Side-chain edits to a minibinder against a Knr4/Smi1-like protein

The target is a Knr4/Smi1-like domain-containing protein from Gammaproteobacteria.

Target sequence: MNNLNEILDKFKGKEGFECSGQLSDESIHIMESELGISFPKQYKIFLKKYGYIEWFGHTIYGYAEDDDYHTVVCTMELREDDVPDNFERISNEGCVLESYGGGGYYFLYSDESERSGQVALFLDELFGKEAQSWSTFESFLEYMLSL

Starting binder: MSAYLREQPPRVRDKALMHVRQNRDKALNDPGGPSFAYQKRLAMKRLRRNFGGEMSEGQLERLFRAAAEYVAAERRQ

This is the structural model for those sequences.
């Protein structure tokens, strides 16, 4: 947890850094209720600190006035979408962290999941299948910083 | 940039480019491929969410096409 706050602080130094600001526990509970999941602890720390973030060329979804950066809106969009017959559908056990520029999405597994707290990249070129994963939200954030 | 795309308000133009760039490889490399129609549908769904109350479906299609052509031209540079 101490390392997570150091990692989160590094995003403030990124060119074009923006955030929505701190998010209350009540707002987080509303988001969890709307998605039917419990967020991992590390993701809640992120939400409480920033809401969502963007920096040049990148975003991490959370709470945002812009629906295109709002994890609830983006997750529900994919859950409700009629994917092609040969595509695997998004799991109901988590939420979307960002769209992938080559087609796909980064996905955070909820606390209820057997994969609780993991992040996975699902690719359209693999017909919705997983291409890569990170063991924690913190390790995903380190990956995003390296980009 | 096309005259049509240049004439759009910045907030409209910037969103169209954003949604196309998120799907750039599929939009540029294989218009007939298995994911292109799906990625266009996602981009159009997002544009309808952003602007469906102020632009017709035909206007949104034209906007998507203009943005896709611009991004494709950028990437050939």
């Amino acid at each position: 947890m101490n390392n997570l706050n150091e990692i989160l602080d590094k995003f403030k130094g990124k060119e074009g850094f923006e955030c929505s600001g701190q998010l209350s526990d009540e707002s987080i509970h509303i988001m969890e209720s709307e998605l039917g999941i419990s967020f991992p602890k590390q993701y809640k720390i992120f939400l409480k600190k920033y809401g969502y973030i963007e920096w040049f060329g990148h975003t991490i979804y959370g709470y945002a006035e812009d629906d295109d950066y709002h994890t609830v809106v983006c997750t529900m969009e994919l859950r409700e979408d009629d994917v092609p017959d040969n595509f695997e559908r998004i799991s109901n056990e988590g939420c979307v962290l960002e769209s992938y520029g080559g087609g796909g999405y980064y996905f955070l597994y909820s606390d209820e999941s057997e994969r609780s707290g993991q992040v996975a990249l699902f690719l359209d070129e693999l017909f919705g299948k997983e291409a890569q994963s990170w063991s924690t939200f913190e390790s995903f954030l380190e990956y995003m910083l390296s980009l | 940039m096309s005259a049509y795309l240049r004439e759009q308000p910045p907030r409209v133009r910037d969103k169209a480019l954003m949604h196309v760039r998120q799907n750039r490889d599929k939009a540029l490399n294989d218009p007939g491929g298995p994911s292109f129609a799906y990625q266009k549908r996602l981009a159009m769904k997002r544009l309808r969410r952003n602007f469906g109350g102020e632009m017709s479906e035909g206007q949104l299609e034209r906007l998507f096409r203009a943005a896709a052509e611009y991004v494709a031209a950028e990437r050939r540079q």

All structures and binding effects here come from computation, not from measurement.

1. The starting binder is the first baseline. Its Tyr38 hydrogen-bonds to target Asp81 and rests against Val83, Pro84, Phe87 and Asp124. Does a candidate with leucine in place of Tyr38 retain, exceed or fall short of the baseline's binding? Result: It is predicted to fall short. No reliable bound arrangement emerges, but leucine probably cannot cover this patch as the broad ring does.

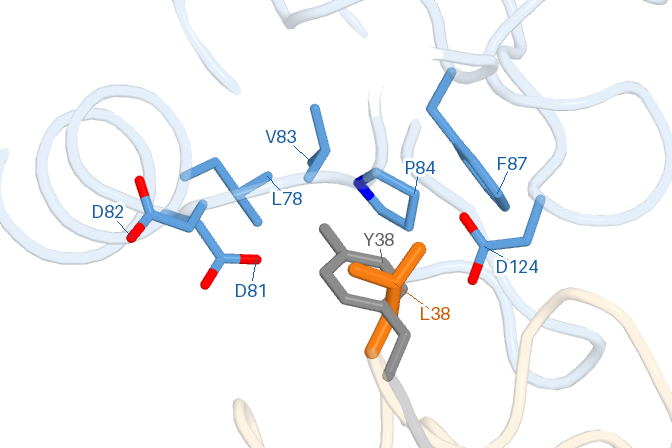
Leucine (orange, new) in place of Tyr38 (gray, old), with target residues in blue, including Asp81, Val83, Pro84 and Phe87. The close-ups each come from a single predicted structure, whose polar contacts are dashed; the text follows the consensus of the predictions, so the two can differ.

2. Binder Arg46 lies against target Glu77 and forms a salt bridge with it. What is the effect of lysine in place of Arg46? Result: Unfavourable, as predicted binding suffers. The candidate cannot be placed with confidence. Since lysine keeps the charge, arginine's reach or flat guanidinium group may matter too.

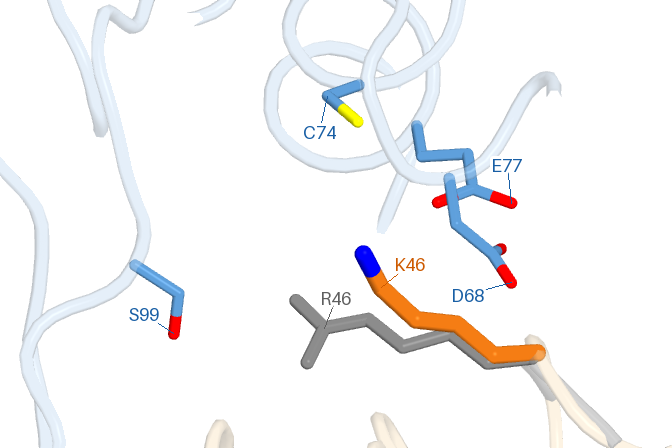
Lysine in place of Arg46, with target Asp68, Cys74, Glu77 and Ser99.

3. Binder His19 sits against target Asp68 and hydrogen-bonds to it. Is tyrosine in place of His19 good or bad for binding? Result: Bad, by prediction. The modelled complex is uncertain, though the longer tyrosine may be unable to reproduce histidine's hydrogen bond.

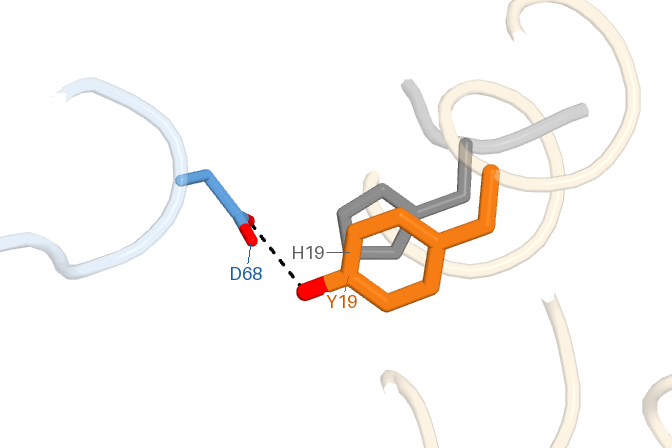
Tyrosine in place of His19, with target Asp68.

4. Binder Arg49 forms salt bridges with target Asp68 and Glu77 and leans on Val73. How is binding affected by leucine in place of Arg49? Result: Negatively, with a large predicted loss. No dependable binding geometry is found, plausibly because leucine cannot pair with either carboxylate.

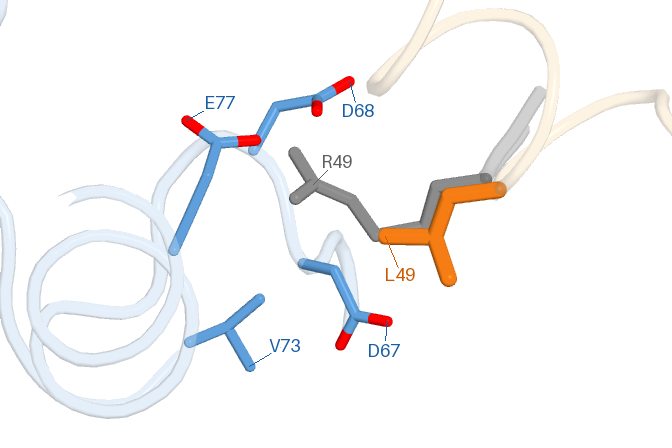
Leucine in place of Arg49, overlaid on the baseline's pose, with target Asp67, Asp68, Val73 and Glu77.

5. Arg24, in a binder loop, only grazes target Gly101. With serine in place of Arg24, how well does the candidate bind? Result: Better than before, by prediction, and it becomes the baseline. Ser24 settles against target Gly102, suggesting that a small residue fits this glycine-rich stretch more easily.

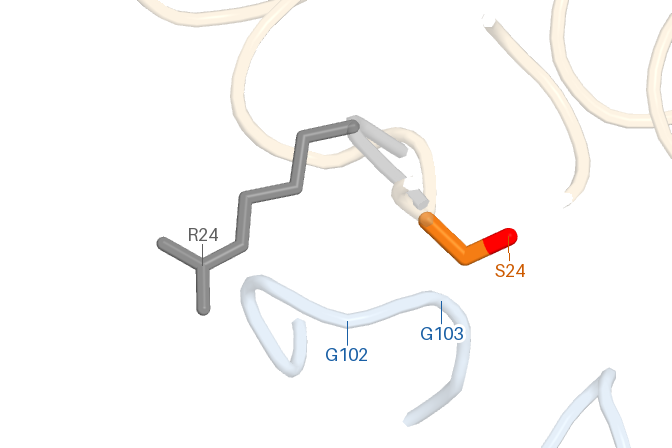
Serine in place of Arg24, with the earlier binder overlaid on the candidate's pose beside target Gly102 and Gly103.

6. Binder Met18 rests on target Tyr69. Does a candidate with glutamine in place of Met18 match, exceed or fall short of the baseline? Result: Its computed binding falls short. Gln18 only brushes target Asp68 and Tyr69. A polar amide probably suits the aromatic ring less well than methionine's nonpolar side chain.

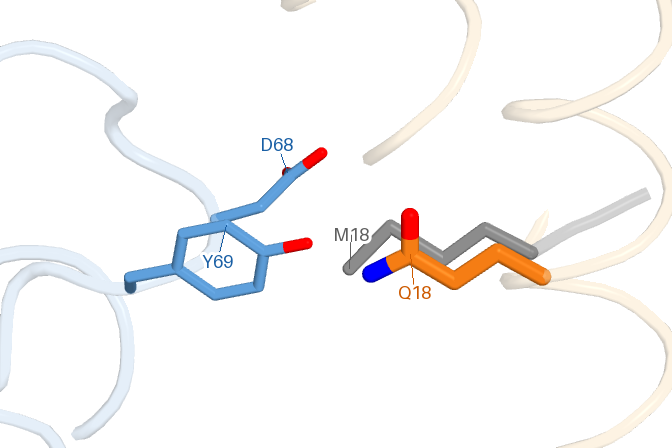
Glutamine in place of Met18, with target Asp68 and Tyr69.

7. In this baseline, Arg49 pairs with target Asp68 and Glu77 and contacts Asp67 and Val73. What effect does phenylalanine in place of Arg49 have? Result: A very unfavourable one, as predicted binding drops sharply. The binder's placement is unreliable. Neither leucine nor an aromatic ring replaces arginine, which points to the salt bridges as its main contribution.

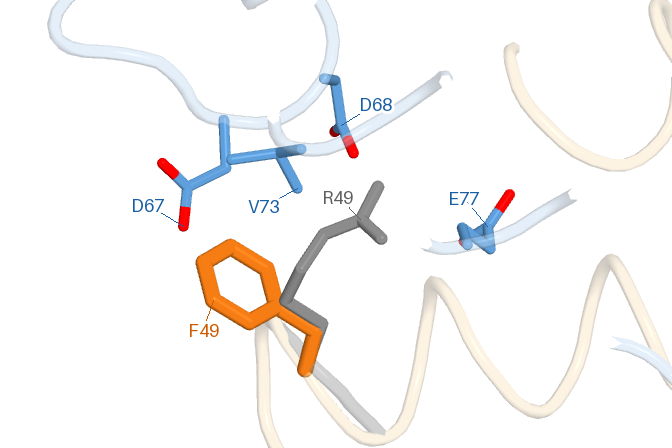
Phenylalanine in place of Arg49, overlaid on the baseline's pose, with target Asp67, Asp68, Val73 and Glu77.

8. Ser35, on the binder's fourth helix, makes only faint contact with target Phe87. Is leucine in place of Ser35 good or bad for binding? Result: Good, with a large predicted gain, and the edit joins Ser24 in the baseline. Leu35 lies against target Asp124. It probably fills space that serine leaves open, and leucine also tends to stabilise helices.

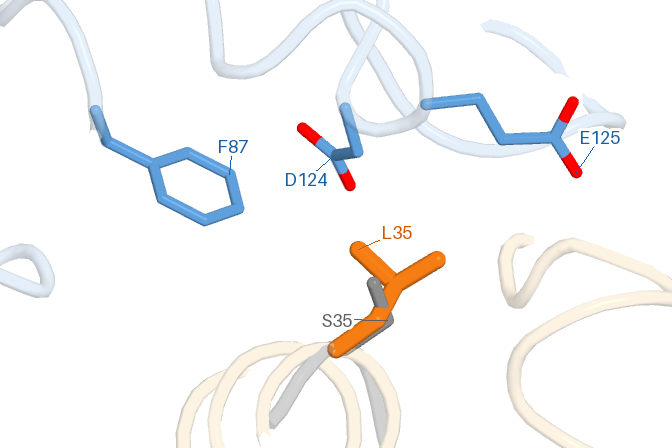
Leucine in place of Ser35, with target Phe87, Asp124 and Glu125.

9. Further along that helix, Leu42 contacts target Leu78 and Asp81. How is binding affected by aspartate in place of Leu42? Result: Very negatively, in the prediction. Asp42 sits near the like charge of target Asp81, and binder Arg46 loses its packing against target Glu77. Repulsion probably compounds the loss of a hydrophobic contact.

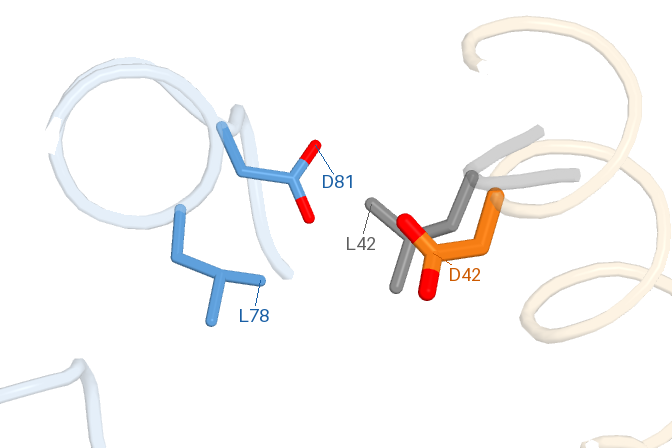
Aspartate in place of Leu42, with target Leu78 and Asp81.

10. The baseline still has Leu42 against target Leu78 and Asp81. With lysine in place of Leu42, how well does the candidate bind? Result: It is expected to bind less well. Lys42 gains a salt bridge to target Asp124, but binder Arg46 again loses its packing against target Glu77. The new ion pair apparently cannot repay the loss of leucine's nonpolar fit.

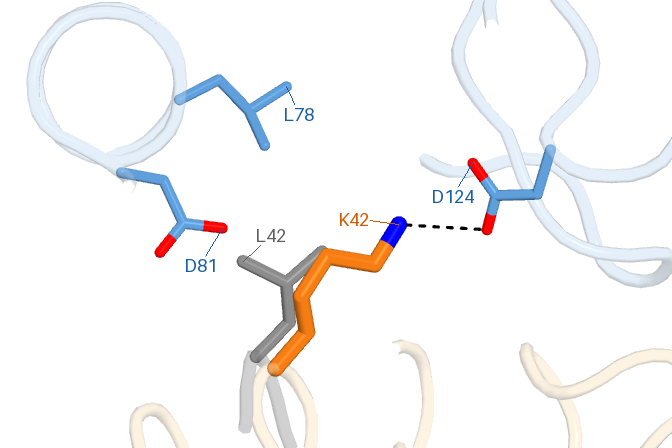
Lysine in place of Leu42, with target Leu78, Asp81 and Asp124.

11. Lys15, on the binder's second helix, forms salt bridges with target Asp66 and Asp68. Does a candidate with leucine in place of Lys15 retain, exceed or fall short of the baseline's binding? Result: It is predicted to fall far short. Leu15 merely skims Asp68 and both bridges disappear, suggesting that this acidic loop needs a positive partner.

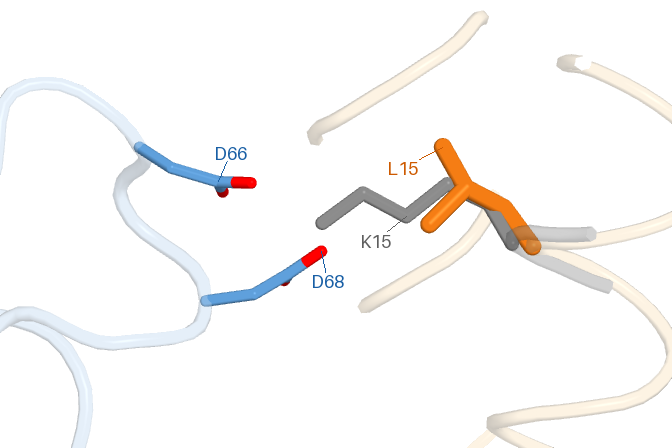
Leucine in place of Lys15, with target Asp66 and Asp68.

12. Binder Arg41 makes a salt bridge with target Asp81 and a hydrogen bond to the backbone of Asp82. What is the effect of valine in place of Arg41? Result: Unfavourable, as modelled binding weakens. Val41 keeps no lasting target contact, probably being too short and nonpolar. Binder Tyr38 gains a hydrogen bond to target Asp81, which apparently does not compensate.

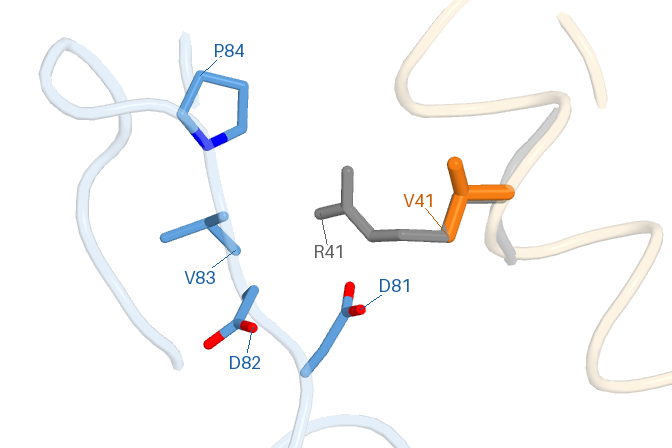
Valine in place of Arg41, with target Asp81, Asp82, Val83 and Pro84.

13. Lys26, on the binder's third helix, lightly touches target Glu125. Is arginine in place of Lys26 good or bad for binding? Result: Neither, as predicted binding is about the same, so the baseline keeps lysine. Arg26 lies more fully against Glu125 but forms no salt bridge, which may explain why little changes.

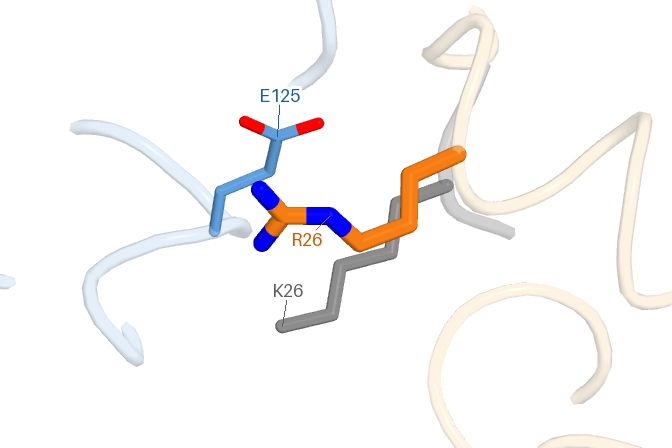
Arginine in place of Lys26, with target Glu125.

14. Binder Arg46 still rests against target Glu77 in a salt bridge. How is binding affected by glutamate in place of Arg46? Result: Negatively, and the computed loss is large. Glu46 brings a negative charge close to Glu77, while binder Lys15 gains packing against target Asp68. Turning attraction into repulsion probably explains why this costs more than the earlier lysine edit.

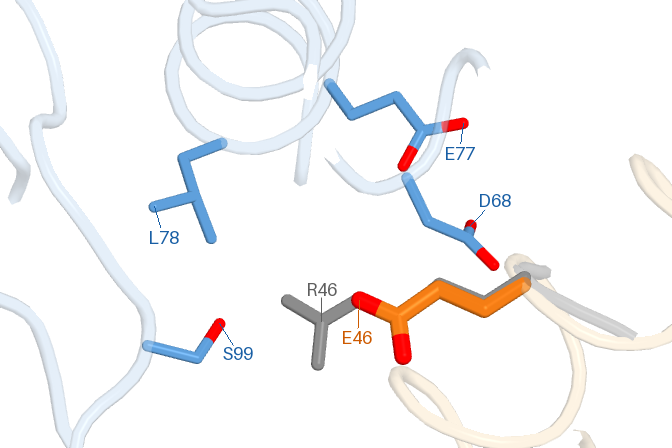
Glutamate in place of Arg46, with target Asp68, Glu77, Leu78 and Ser99.

15. Binder Gln39 contacts target Asp124 and hydrogen-bonds to it. Does a candidate with histidine in place of Gln39 match, exceed or fall short of the baseline? Result: Its predicted binding falls short. His39 keeps both interactions, so its own contacts do not explain the loss. Binder Tyr38 no longer rests against target Asp124, hinting that the new ring disturbs its neighbour.

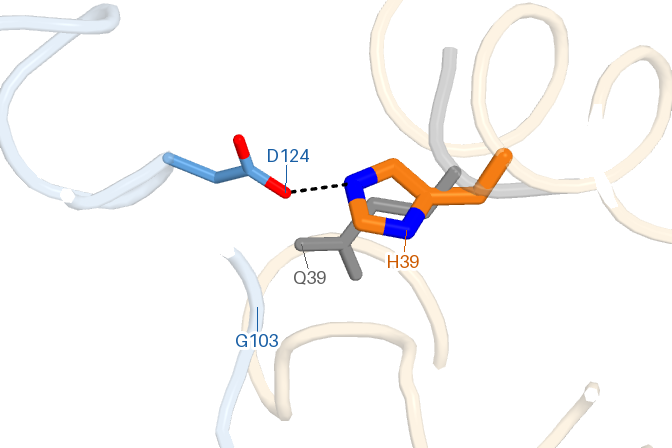
Histidine in place of Gln39, with target Gly103 and Asp124.

16. Asn23, in a binder loop, has only glancing contact with target Gly101, Gly102 and Gly103. What effect does methionine in place of Asn23 have? Result: A favourable one, as predicted binding improves, and Met23 enters the baseline. It touches the same glycines just as lightly, so the contacts leave the gain unexplained.

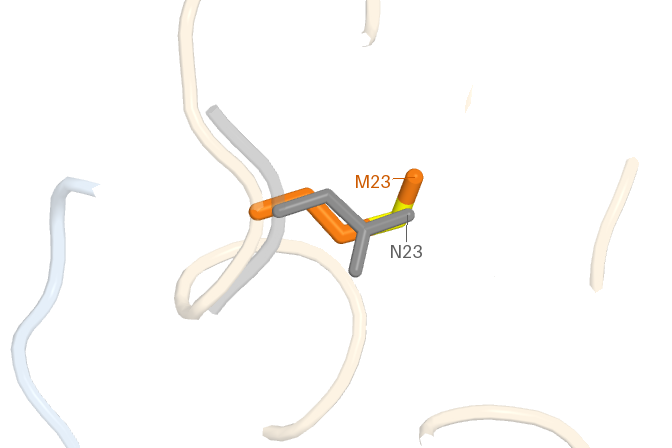
Methionine in place of Asn23, with no target residue near enough to draw.

17. Binder Met23 now skims those three target glycines. Is threonine in place of Met23 good or bad for binding? Result: Bad, by prediction, so methionine stays. Thr23 has no persistent target contact, and binder Ser24 loses its packing against target Gly102. Threonine, which branches close to the backbone, may alter the loop's shape.

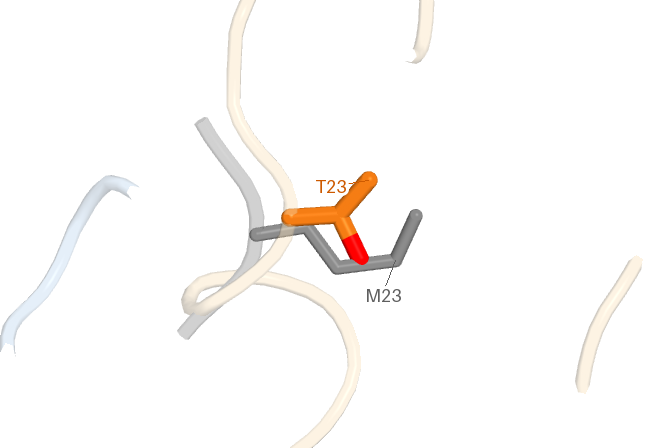
Threonine in place of Met23, with no target residue near enough to draw.

The best design has methionine in place of Asn23, serine in place of Arg24 and leucine in place of Ser35. It is predicted to bind far better than the starting binder, with a confidently modelled interface.

Final binder: MSAYLREQPPRVRDKALMHVRQMSDKALNDPGGPLFAYQKRLAMKRLRRNFGGEMSEGQLERLFRAAAEYVAAERRQ

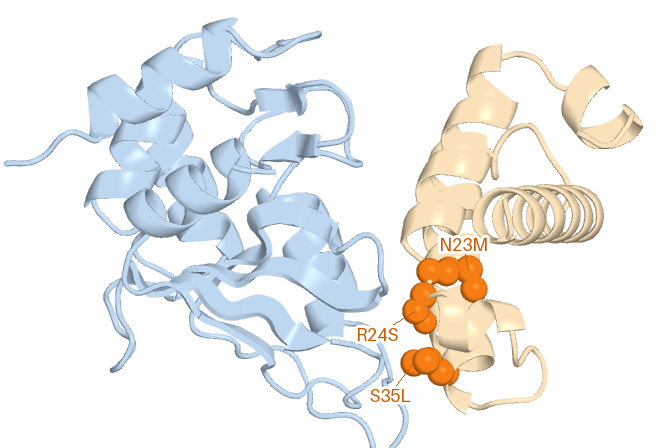
The whole final complex, with the target pale blue, the binder pale orange and side chains that differ from the start as orange spheres.

The predictions favour a binder that meets this acidic surface with long, positive side chains: Lys15 for target Asp66 and Asp68, Arg41 for Asp81, Arg46 for Glu77, and Arg49 between Asp68 and Glu77. Binder Lys45 and Asn50 also engage target Asp81 and Asp68, respectively, though no edit tests them.

Around these charges, they favour nonpolar or aromatic packing from binder Met18, Leu35, Tyr38 and Leu42, and hydrogen bonds from His19 and Gln39. Beside the target's glycines, they prefer a small serine at binder position 24 and, for unclear reasons, methionine at 23.

The largest predicted penalties come from hydrophobic replacements for binder Lys15 or Arg49 and from acidic residues at binder positions 42 or 46. Subtler edits are also disfavoured: keeping the charge with lysine at 46, keeping the hydrogen bond with histidine at 39, or trading leucine's packing for a salt bridge at 42.